# Designing a nanobody against a DUF488 protein

The target is a DUF488 domain-containing protein from the Bacillus cereus group.

Target sequence: MNGTLYCVCISRIKDLPDIDLKFFAVRVKKFLPDGWEYIDSLAPSKRLFSDTQNFKKEGSWNEESFQKFYKPRFRDEITNNHQAKADLKRMVLELRSGKDVAFACYCGNHQICHRGIIGEIFENVGFQVIYI

Starting nanobody, numbered sequentially along its chain: QVQLQESGGGLVQAGGSLKLSCTASGLTLEYINVGWFRQIARKKREFVASILAGDGKTNYLDSVKGRFIISRDDAKNTLYLQMNSLKPEDTAVYYCAADEDESEDTAEEFYNYWGQGTQVTVSS

Co-folded model of the target and the binder:
Amino acid sequence: MNGTLYCVCISRIKDLPDIDLKFFAVRVKKFLPDGWEYIDSLAPSKRLFSDTQNFKKEGSWNEESFQKFYKPRFRDEITNNHQAKADLKRMVLELRSGKDVAFACYCGNHQICHRGIIGEIFENVGFQVIYI
Amino acid sequence: QVQLQESGGGLVQAGGSLKLSCTASGLTLEYINVGWFRQIARKKREFVASILAGDGKTNYLDSVKGRFIISRDDAKNTLYLQMNSLKPEDTAVYYCAADEDESEDTAEEFYNYWGQGTQVTVSS
């Protein structure tokens, strides 16, 4: 039996079960809760993050711009990043051993955020994913 | 669900003090940017003060700097605004707000959650 992937907003981690492998995947680490591992390999690049801020300032950050602009670029960044592939593999191995995994970012809406993309990747290969 | 609830507003004479509180459920305030905005009738909400997740760096509107103090009690999951040397122009509805984005911007467009507001009235 595979474990469950929890894709969570970092401000809401009190609702998580006990989990050994917990990744905090953000561009800028402002803090690190106890028991979490910081990784930047599965966070958007500085450039992708900056471009996203421009969309928000223009009032055009929404599901459409996320799907058309952000999602393809983020997937390309992951594909071209050796460390990202290694960290994804760590998550797969943990889940296949029957242990849960947590993956967190700052953003509260997974539908327009990279944690939603990571969650989708794992759903597409048959893992259960819970969004918090 | 996420809820923010302000309290502590009221009527105060010019030169007086008030302390506003904001309690949160569904969010851990230590891990999110939080702040105070105020609205004078029919105007756009004005940034007042913020405190950043983690290190607690604070930002203030120039006109309140030195008079207002924002703070956060992580054990009580509560945000405060100590307002000293109050002036009639501080009269407004004060809102607690939380920003789940990675932005450090003070613009209201970046704040995702809002309280219902508490009235502060400063009489001359």

All structures and outcomes here are computed, not measured, with each change judged by its predicted interface.

## Trial 1

What follows from changing the binder's tyrosine 31 to arginine and alanine 53 to lysine? Tyr31, in CDR1, lies against target Ile10, Ser11, Ile13, Phe31 and Pro33; Ala53, in CDR2, also meets Phe31.

Prediction: Affinity is lower, and the starting design remains the incumbent. No reliable pose emerges, perhaps because two positive charges suit this largely hydrophobic patch poorly.

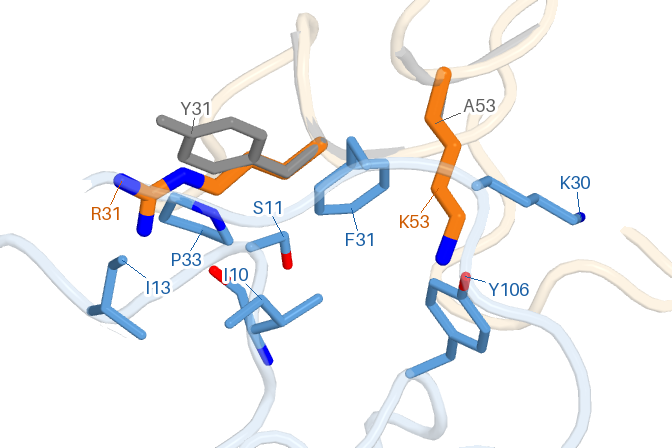
Tyrosine 31 to arginine and alanine 53 to lysine, overlaid on the earlier pose near target Phe31, with old side chains gray, new ones orange and target residues blue. These views use one predicted model apiece and draw its polar contacts as dashes; the text follows the consensus of the predictions, so the two can differ.

## Trial 2

Does it matter if CDR3's glutamate 109, which has no steady target contact, changes to asparagine?

Prediction: Affinity is higher, making this the incumbent. Asn109 hydrogen-bonds to the backbone of target Lys56, plausibly because its amide can donate a bond where glutamate cannot. Binder Asp100 is not involved in the change, though Glu100 gains a contact with target Cys107.

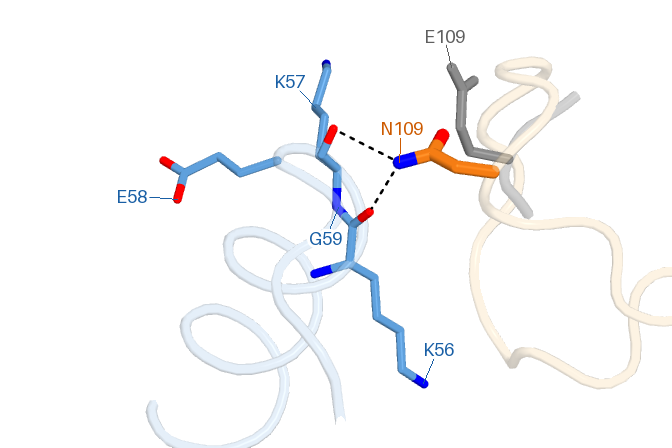
Glutamate 109 to asparagine, beside target Lys56 and Lys57.

## Trial 3

What about isoleucine 32 to valine? This CDR1 residue rests against target Ser11.

Prediction: Affinity is about the same, so the incumbent stays. The shorter valine only grazes Ser11, while binder Glu100 gains a hydrogen bond to it. Glu100 also leaves target Cys107, and binder Asp101 loses its bond to Gln53.

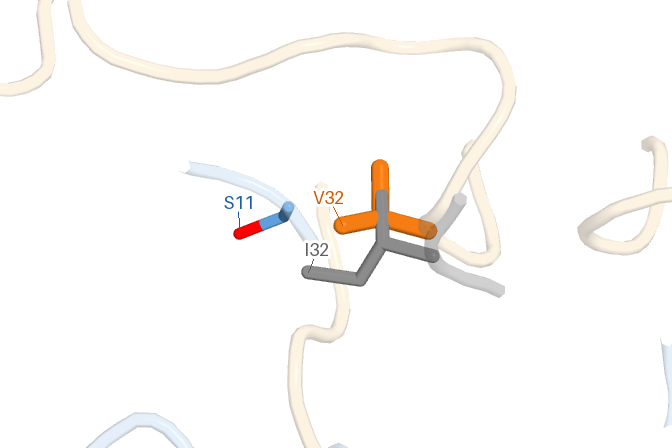
Isoleucine 32 to valine, beside target Ser11.

## Trial 4

How do threonine 28 to aspartate, threonine 58 to leucine and glutamate 100 to aspartate fare together? Binder Thr28 hydrogen-bonds to target Ser11, and Thr58 has no steady contact. Glu100 touches target Cys9 and Cys107, pairs with Arg12 and bonds to Gly108's backbone.

Prediction: Affinity hardly moves, and nothing is kept. Asp28 retains the backbone-to-backbone bond and gains a salt bridge to target Lys14, while Asp100 loses Cys9 and Arg12. Leu58 finds no partner. Gains and losses may cancel.

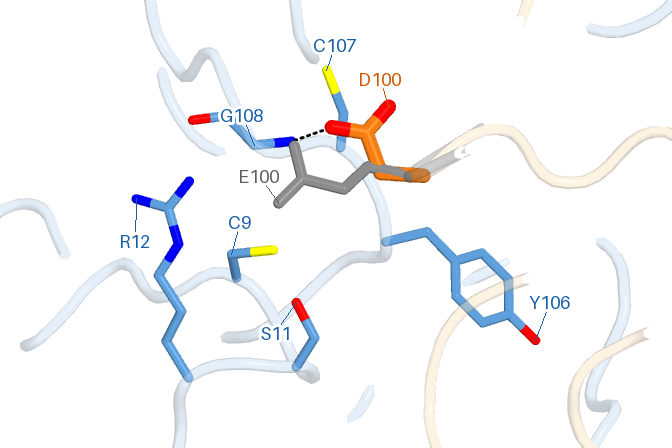
Glutamate 100 to aspartate, near target Arg12, Cys107 and Gly108.

## Trial 5

What comes of isoleucine 32 to serine, glycine 54 to glutamine and tyrosine 113 to lysine? Binder Ile32 meets target Ser11, Gly54 skims Lys30 and Phe31, and Tyr113 hydrogen-bonds to Arg12.

Prediction: Affinity is far lower, leaving the incumbent in place. The pose is uncertain, so lost hydrophobic bulk at 32, crowding at 54 and repulsion from target Arg12 are only possible causes.

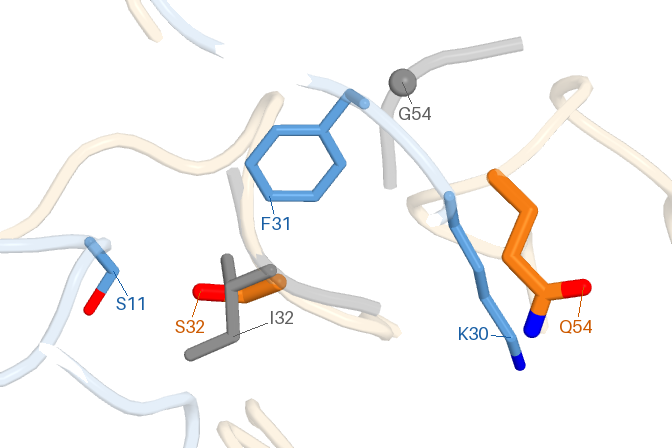
Glycine 54 to glutamine and isoleucine 32 to serine, with target Ser11, Lys30 and Phe31.

## Trial 6

Suppose tyrosine 31 changes to aspartate, glycine 54 to tyrosine and asparagine 109 to leucine? In the binder, Tyr31 covers the hydrophobic patch, Gly54 brushes target Lys30 and Phe31, and Asn109 bonds to Lys56's backbone.

Prediction: Far lower affinity rules these out. No dependable pose forms. Removing both an aromatic ring and a hydrogen-bonding amide could explain it, as could bulk at 54.

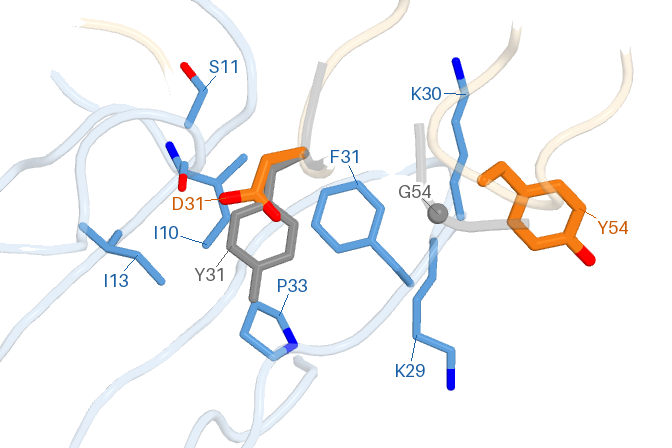
Tyrosine 31 to aspartate and glycine 54 to tyrosine, overlaid on the earlier pose near target Ile13, Phe31 and Pro33.

## Trial 7

How does CDR3 respond to aspartate 101 to asparagine and serine 103 to threonine? Both original residues hydrogen-bond to target Gln53, and Asp101 also forms a salt bridge with Lys56.

Prediction: Affinity is essentially level, and the incumbent stands. Asn101 keeps the Gln53 bond but loses Lys56, while Thr103 simply leans on Gln53. That salt bridge appears dispensable here.

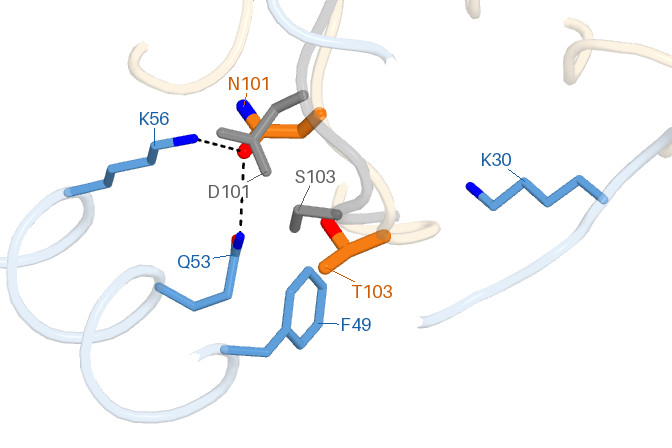
Aspartate 101 to asparagine and serine 103 to threonine, facing target Gln53 and Lys56.

## Trial 8

What happens with leucine 27 to methionine and glutamate 102 to proline? Binder Leu27 grazes target Ser11 and Arg12. Glu102 sits against target Val26, Phe49 and Tyr106, its backbone bonding to Lys30.

Prediction: Affinity is higher, and both changes are carried forward. Pro102 nestles against target Val28, Phe49 and Tyr106, while Met27 only brushes Ser11. A rigid, nonpolar ring may suit these neighbours better than a carboxylate, though neither change is tested alone.

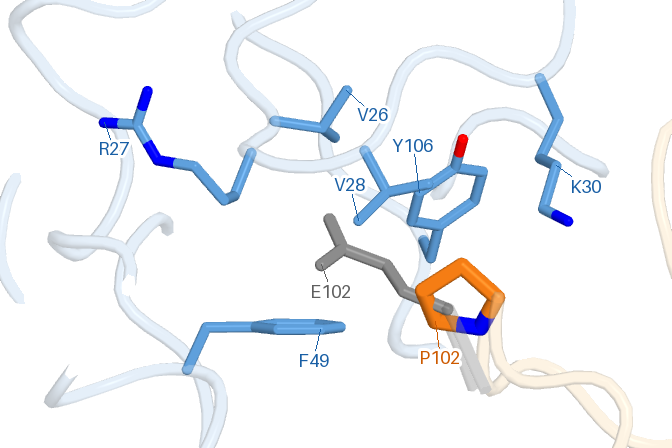
Glutamate 102 to proline, among target Val28, Phe49 and Tyr106.

## Trial 9

Where do glycine 26 to glutamate, tyrosine 31 to isoleucine and serine 103 to aspartate lead? Binder Gly26 lightly meets target Arg12, Tyr31 spans the patch around Phe31, and Ser103 bonds to Gln53.

Prediction: Affinity is much lower, and the incumbent holds. The binder cannot be placed confidently. Isoleucine may lack tyrosine's broad, flat face, but the other changes could also be responsible.

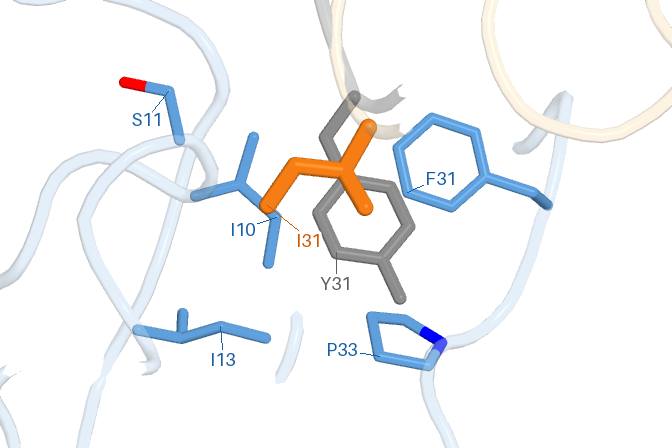
Tyrosine 31 to isoleucine, near target Ile10, Ile13 and Phe31.

## Trial 10

And tyrosine 31 to tryptophan by itself? The tyrosine contacts target Ile10, Ser11, Ile13, Phe31 and Pro33.

Prediction: Affinity is lower, so Tyr31 stays. Of those partners, tryptophan keeps only Phe31 and Pro33. Binder Pro102 also loses target Val28, and Ser103 its bond to Gln53. The site seems to need tyrosine's shape, with aromatic character alone insufficient.

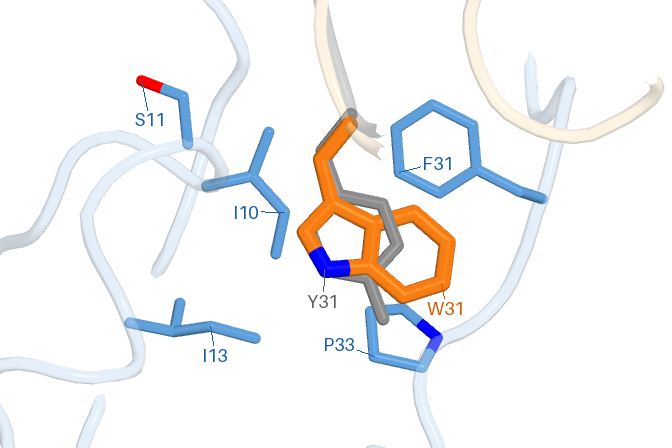
Tyrosine 31 to tryptophan, with target Ile13, Phe31 and Pro33.

## Trial 11

What results from isoleucine 32 to glutamate and aspartate 105 to tyrosine? Binder Ile32 now just reaches target Ser11, while Asp105, in CDR3, forms a salt bridge with Lys57.

Prediction: The pair gives far lower affinity and is discarded. Without a trustworthy pose, a charge at 32 and the removal of Lys57's acidic partner both remain suspects.

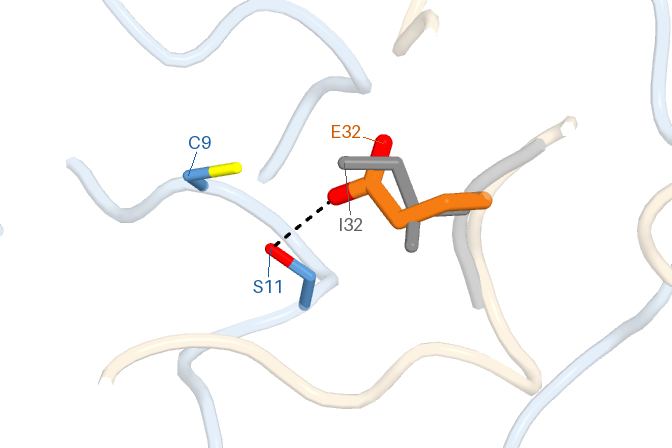
Isoleucine 32 to glutamate, near target Cys9 and Ser11.

## Trial 12

How does methionine 27 to tyrosine combine with threonine 28 to aspartate and glutamate 100 to aspartate? Binder Met27 grazes target Ser11, Thr28 bonds to it, and Glu100 engages Cys107 and Gly108.

Prediction: Affinity is little changed, and the incumbent remains. Tyr27 contacts target Cys9, Ser11 and Arg12, Asp28 pairs with Lys14, and Asp100 keeps glutamate's partners. Target Arg12 trades its bond with binder Tyr113 for one with Gly26. The extra contacts do not explain the flat result.

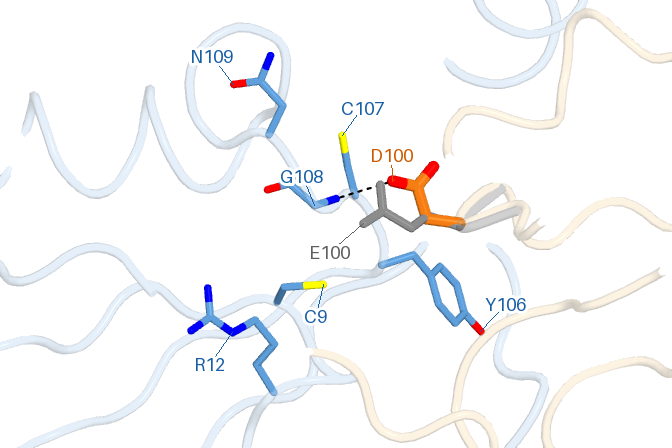
Glutamate 100 to aspartate, beside target Cys107 and Gly108.

## Trial 13

What if threonine 28 to aspartate and glutamate 100 to aspartate accompany isoleucine 32 to leucine? Binder Thr28 bonds to target Ser11, Ile32 skims it, and Glu100 meets Cys107 and Gly108.

Prediction: With higher affinity, this becomes the incumbent. Leu32 sits more firmly against Ser11, Asp28 pairs with target Lys14, and Asp100 adds Tyr106. Target Arg12 again switches from binder Tyr113 to Gly26. The aspartates brought no net gain in trials 4 and 12, which points toward leucine's fit without isolating it.

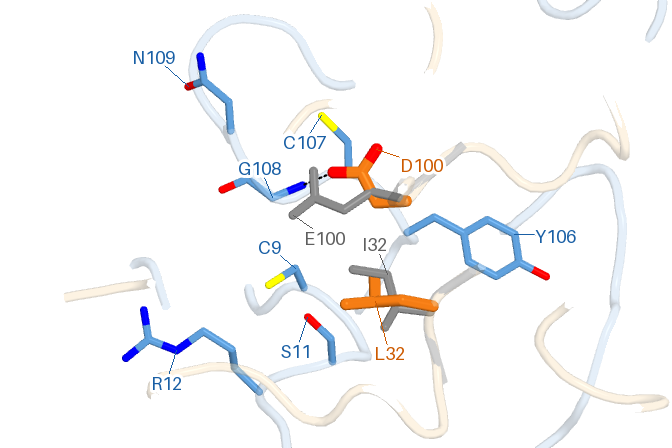
Glutamate 100 to aspartate and isoleucine 32 to leucine, with target Ser11, Tyr106 and Cys107.

## Trial 14

What is the effect of leucine 52 to tyrosine in CDR2 and aspartate 99 to serine in CDR3? Neither original residue contacts the target steadily.

Prediction: Affinity is higher, and both join the incumbent. Tyr52 just reaches target Lys30, and Ser99 makes no steady contact. Binder Glu104 gains a salt bridge to Lys30, so the benefit may come indirectly, through loop positioning.

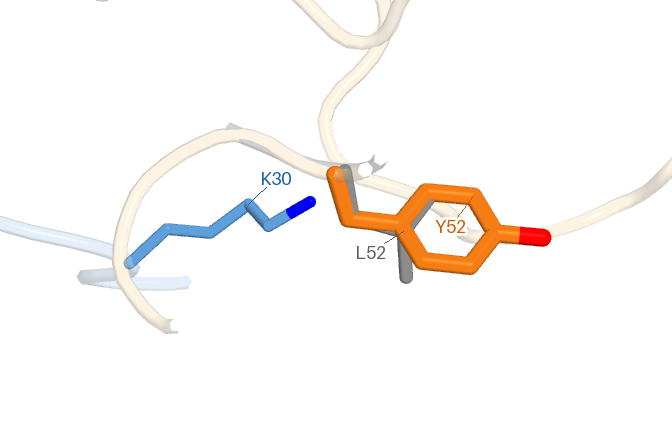
Leucine 52 to tyrosine, near target Lys30.

## Trial 15

How do serine 103 to alanine and alanine 107 to valine play out? Binder Ser103 hydrogen-bonds to target Gln53; Ala107 has no steady partner.

Prediction: Lower affinity keeps the incumbent in place. Ala103 only grazes target Phe49 and Gln53, and Val107 finds no partner. Contacts around target Lys30 rearrange, and binder Glu104 and Asp105 lose their salt bridges. Since the Gln53 bond also disappeared in trial 7 without net cost, a wider loop shift seems likelier to be the cause.

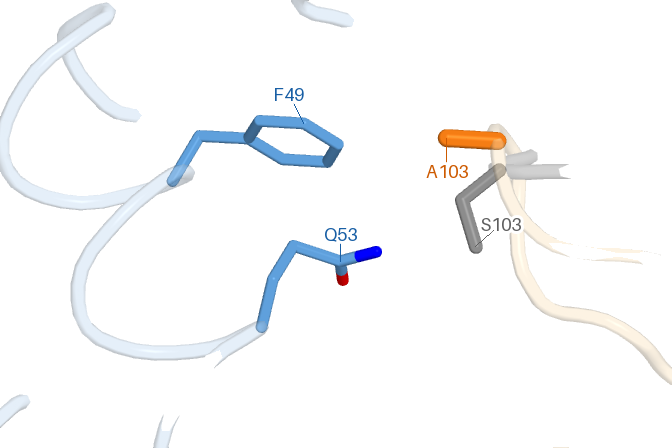
Serine 103 to alanine, facing target Phe49 and Gln53.

## Trial 16

What do aspartate 100 to asparagine and tyrosine 113 to tryptophan do? Binder Asp100 touches target Cys107 and bonds to Gly108's backbone, while Tyr113 brushes Gly108.

Prediction: Affinity is far lower, and neither is kept. Asn100 bonds to target Tyr106's backbone instead and contacts Tyr106 and Cys107, while Trp113 rests on Gly108. Losing the acid or adding bulk may be costly, but the contacts leave the drop's size unexplained.

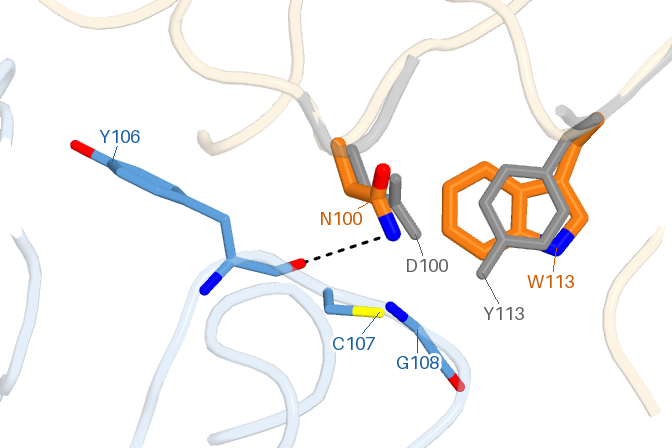
Aspartate 100 to asparagine and tyrosine 113 to tryptophan, near target Tyr106, Cys107 and Gly108.

## What does this target want from a binder?

The best design comes from trial 14, with a confidently modelled interface and far higher predicted affinity than the start. It carries Met27, Asp28, Leu32, Tyr52, Ser99, Asp100, Pro102 and Asn109.

Final sequence: QVQLQESGGGLVQAGGSLKLSCTASGMDLEYLNVGWFRQIARKKREFVASIYAGDGKTNYLDSVKGRFIISRDDAKNTLYLQMNSLKPEDTAVYYCAASDDPSEDTAENFYNYWGQGTQVTVSS

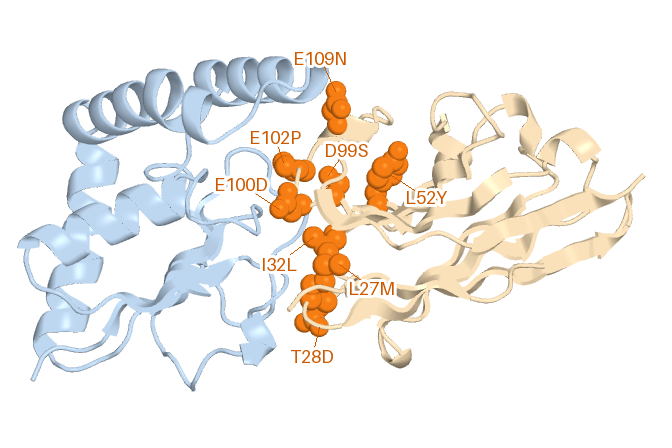
The final complex, with the target pale blue, the binder pale orange and changed side chains as orange spheres.

In CDR1, the predictions favor tyrosine at 31, covering target Ile10, Ser11, Ile13, Phe31 and Pro33, and an aliphatic residue such as leucine at 32. Binder Asp28 bonds to target Ser11 and pairs with Lys14.

In CDR3, they favor an acid at 100 beside target Gly108, proline at 102 against Val28, Phe49 and Tyr106, and asparagine at 109, which finally bonds to Lys57's backbone. Acidic residues at binder 101, 104 and 105 meet target Lys56, Lys30 and Lys57, respectively. Binder Ser103 and Phe110 both engage target Gln53.

The predictions most clearly discourage replacing Tyr31. Polar residues at 32, bulk at 54 and replacements at 113 also look risky, although each appears only alongside other changes.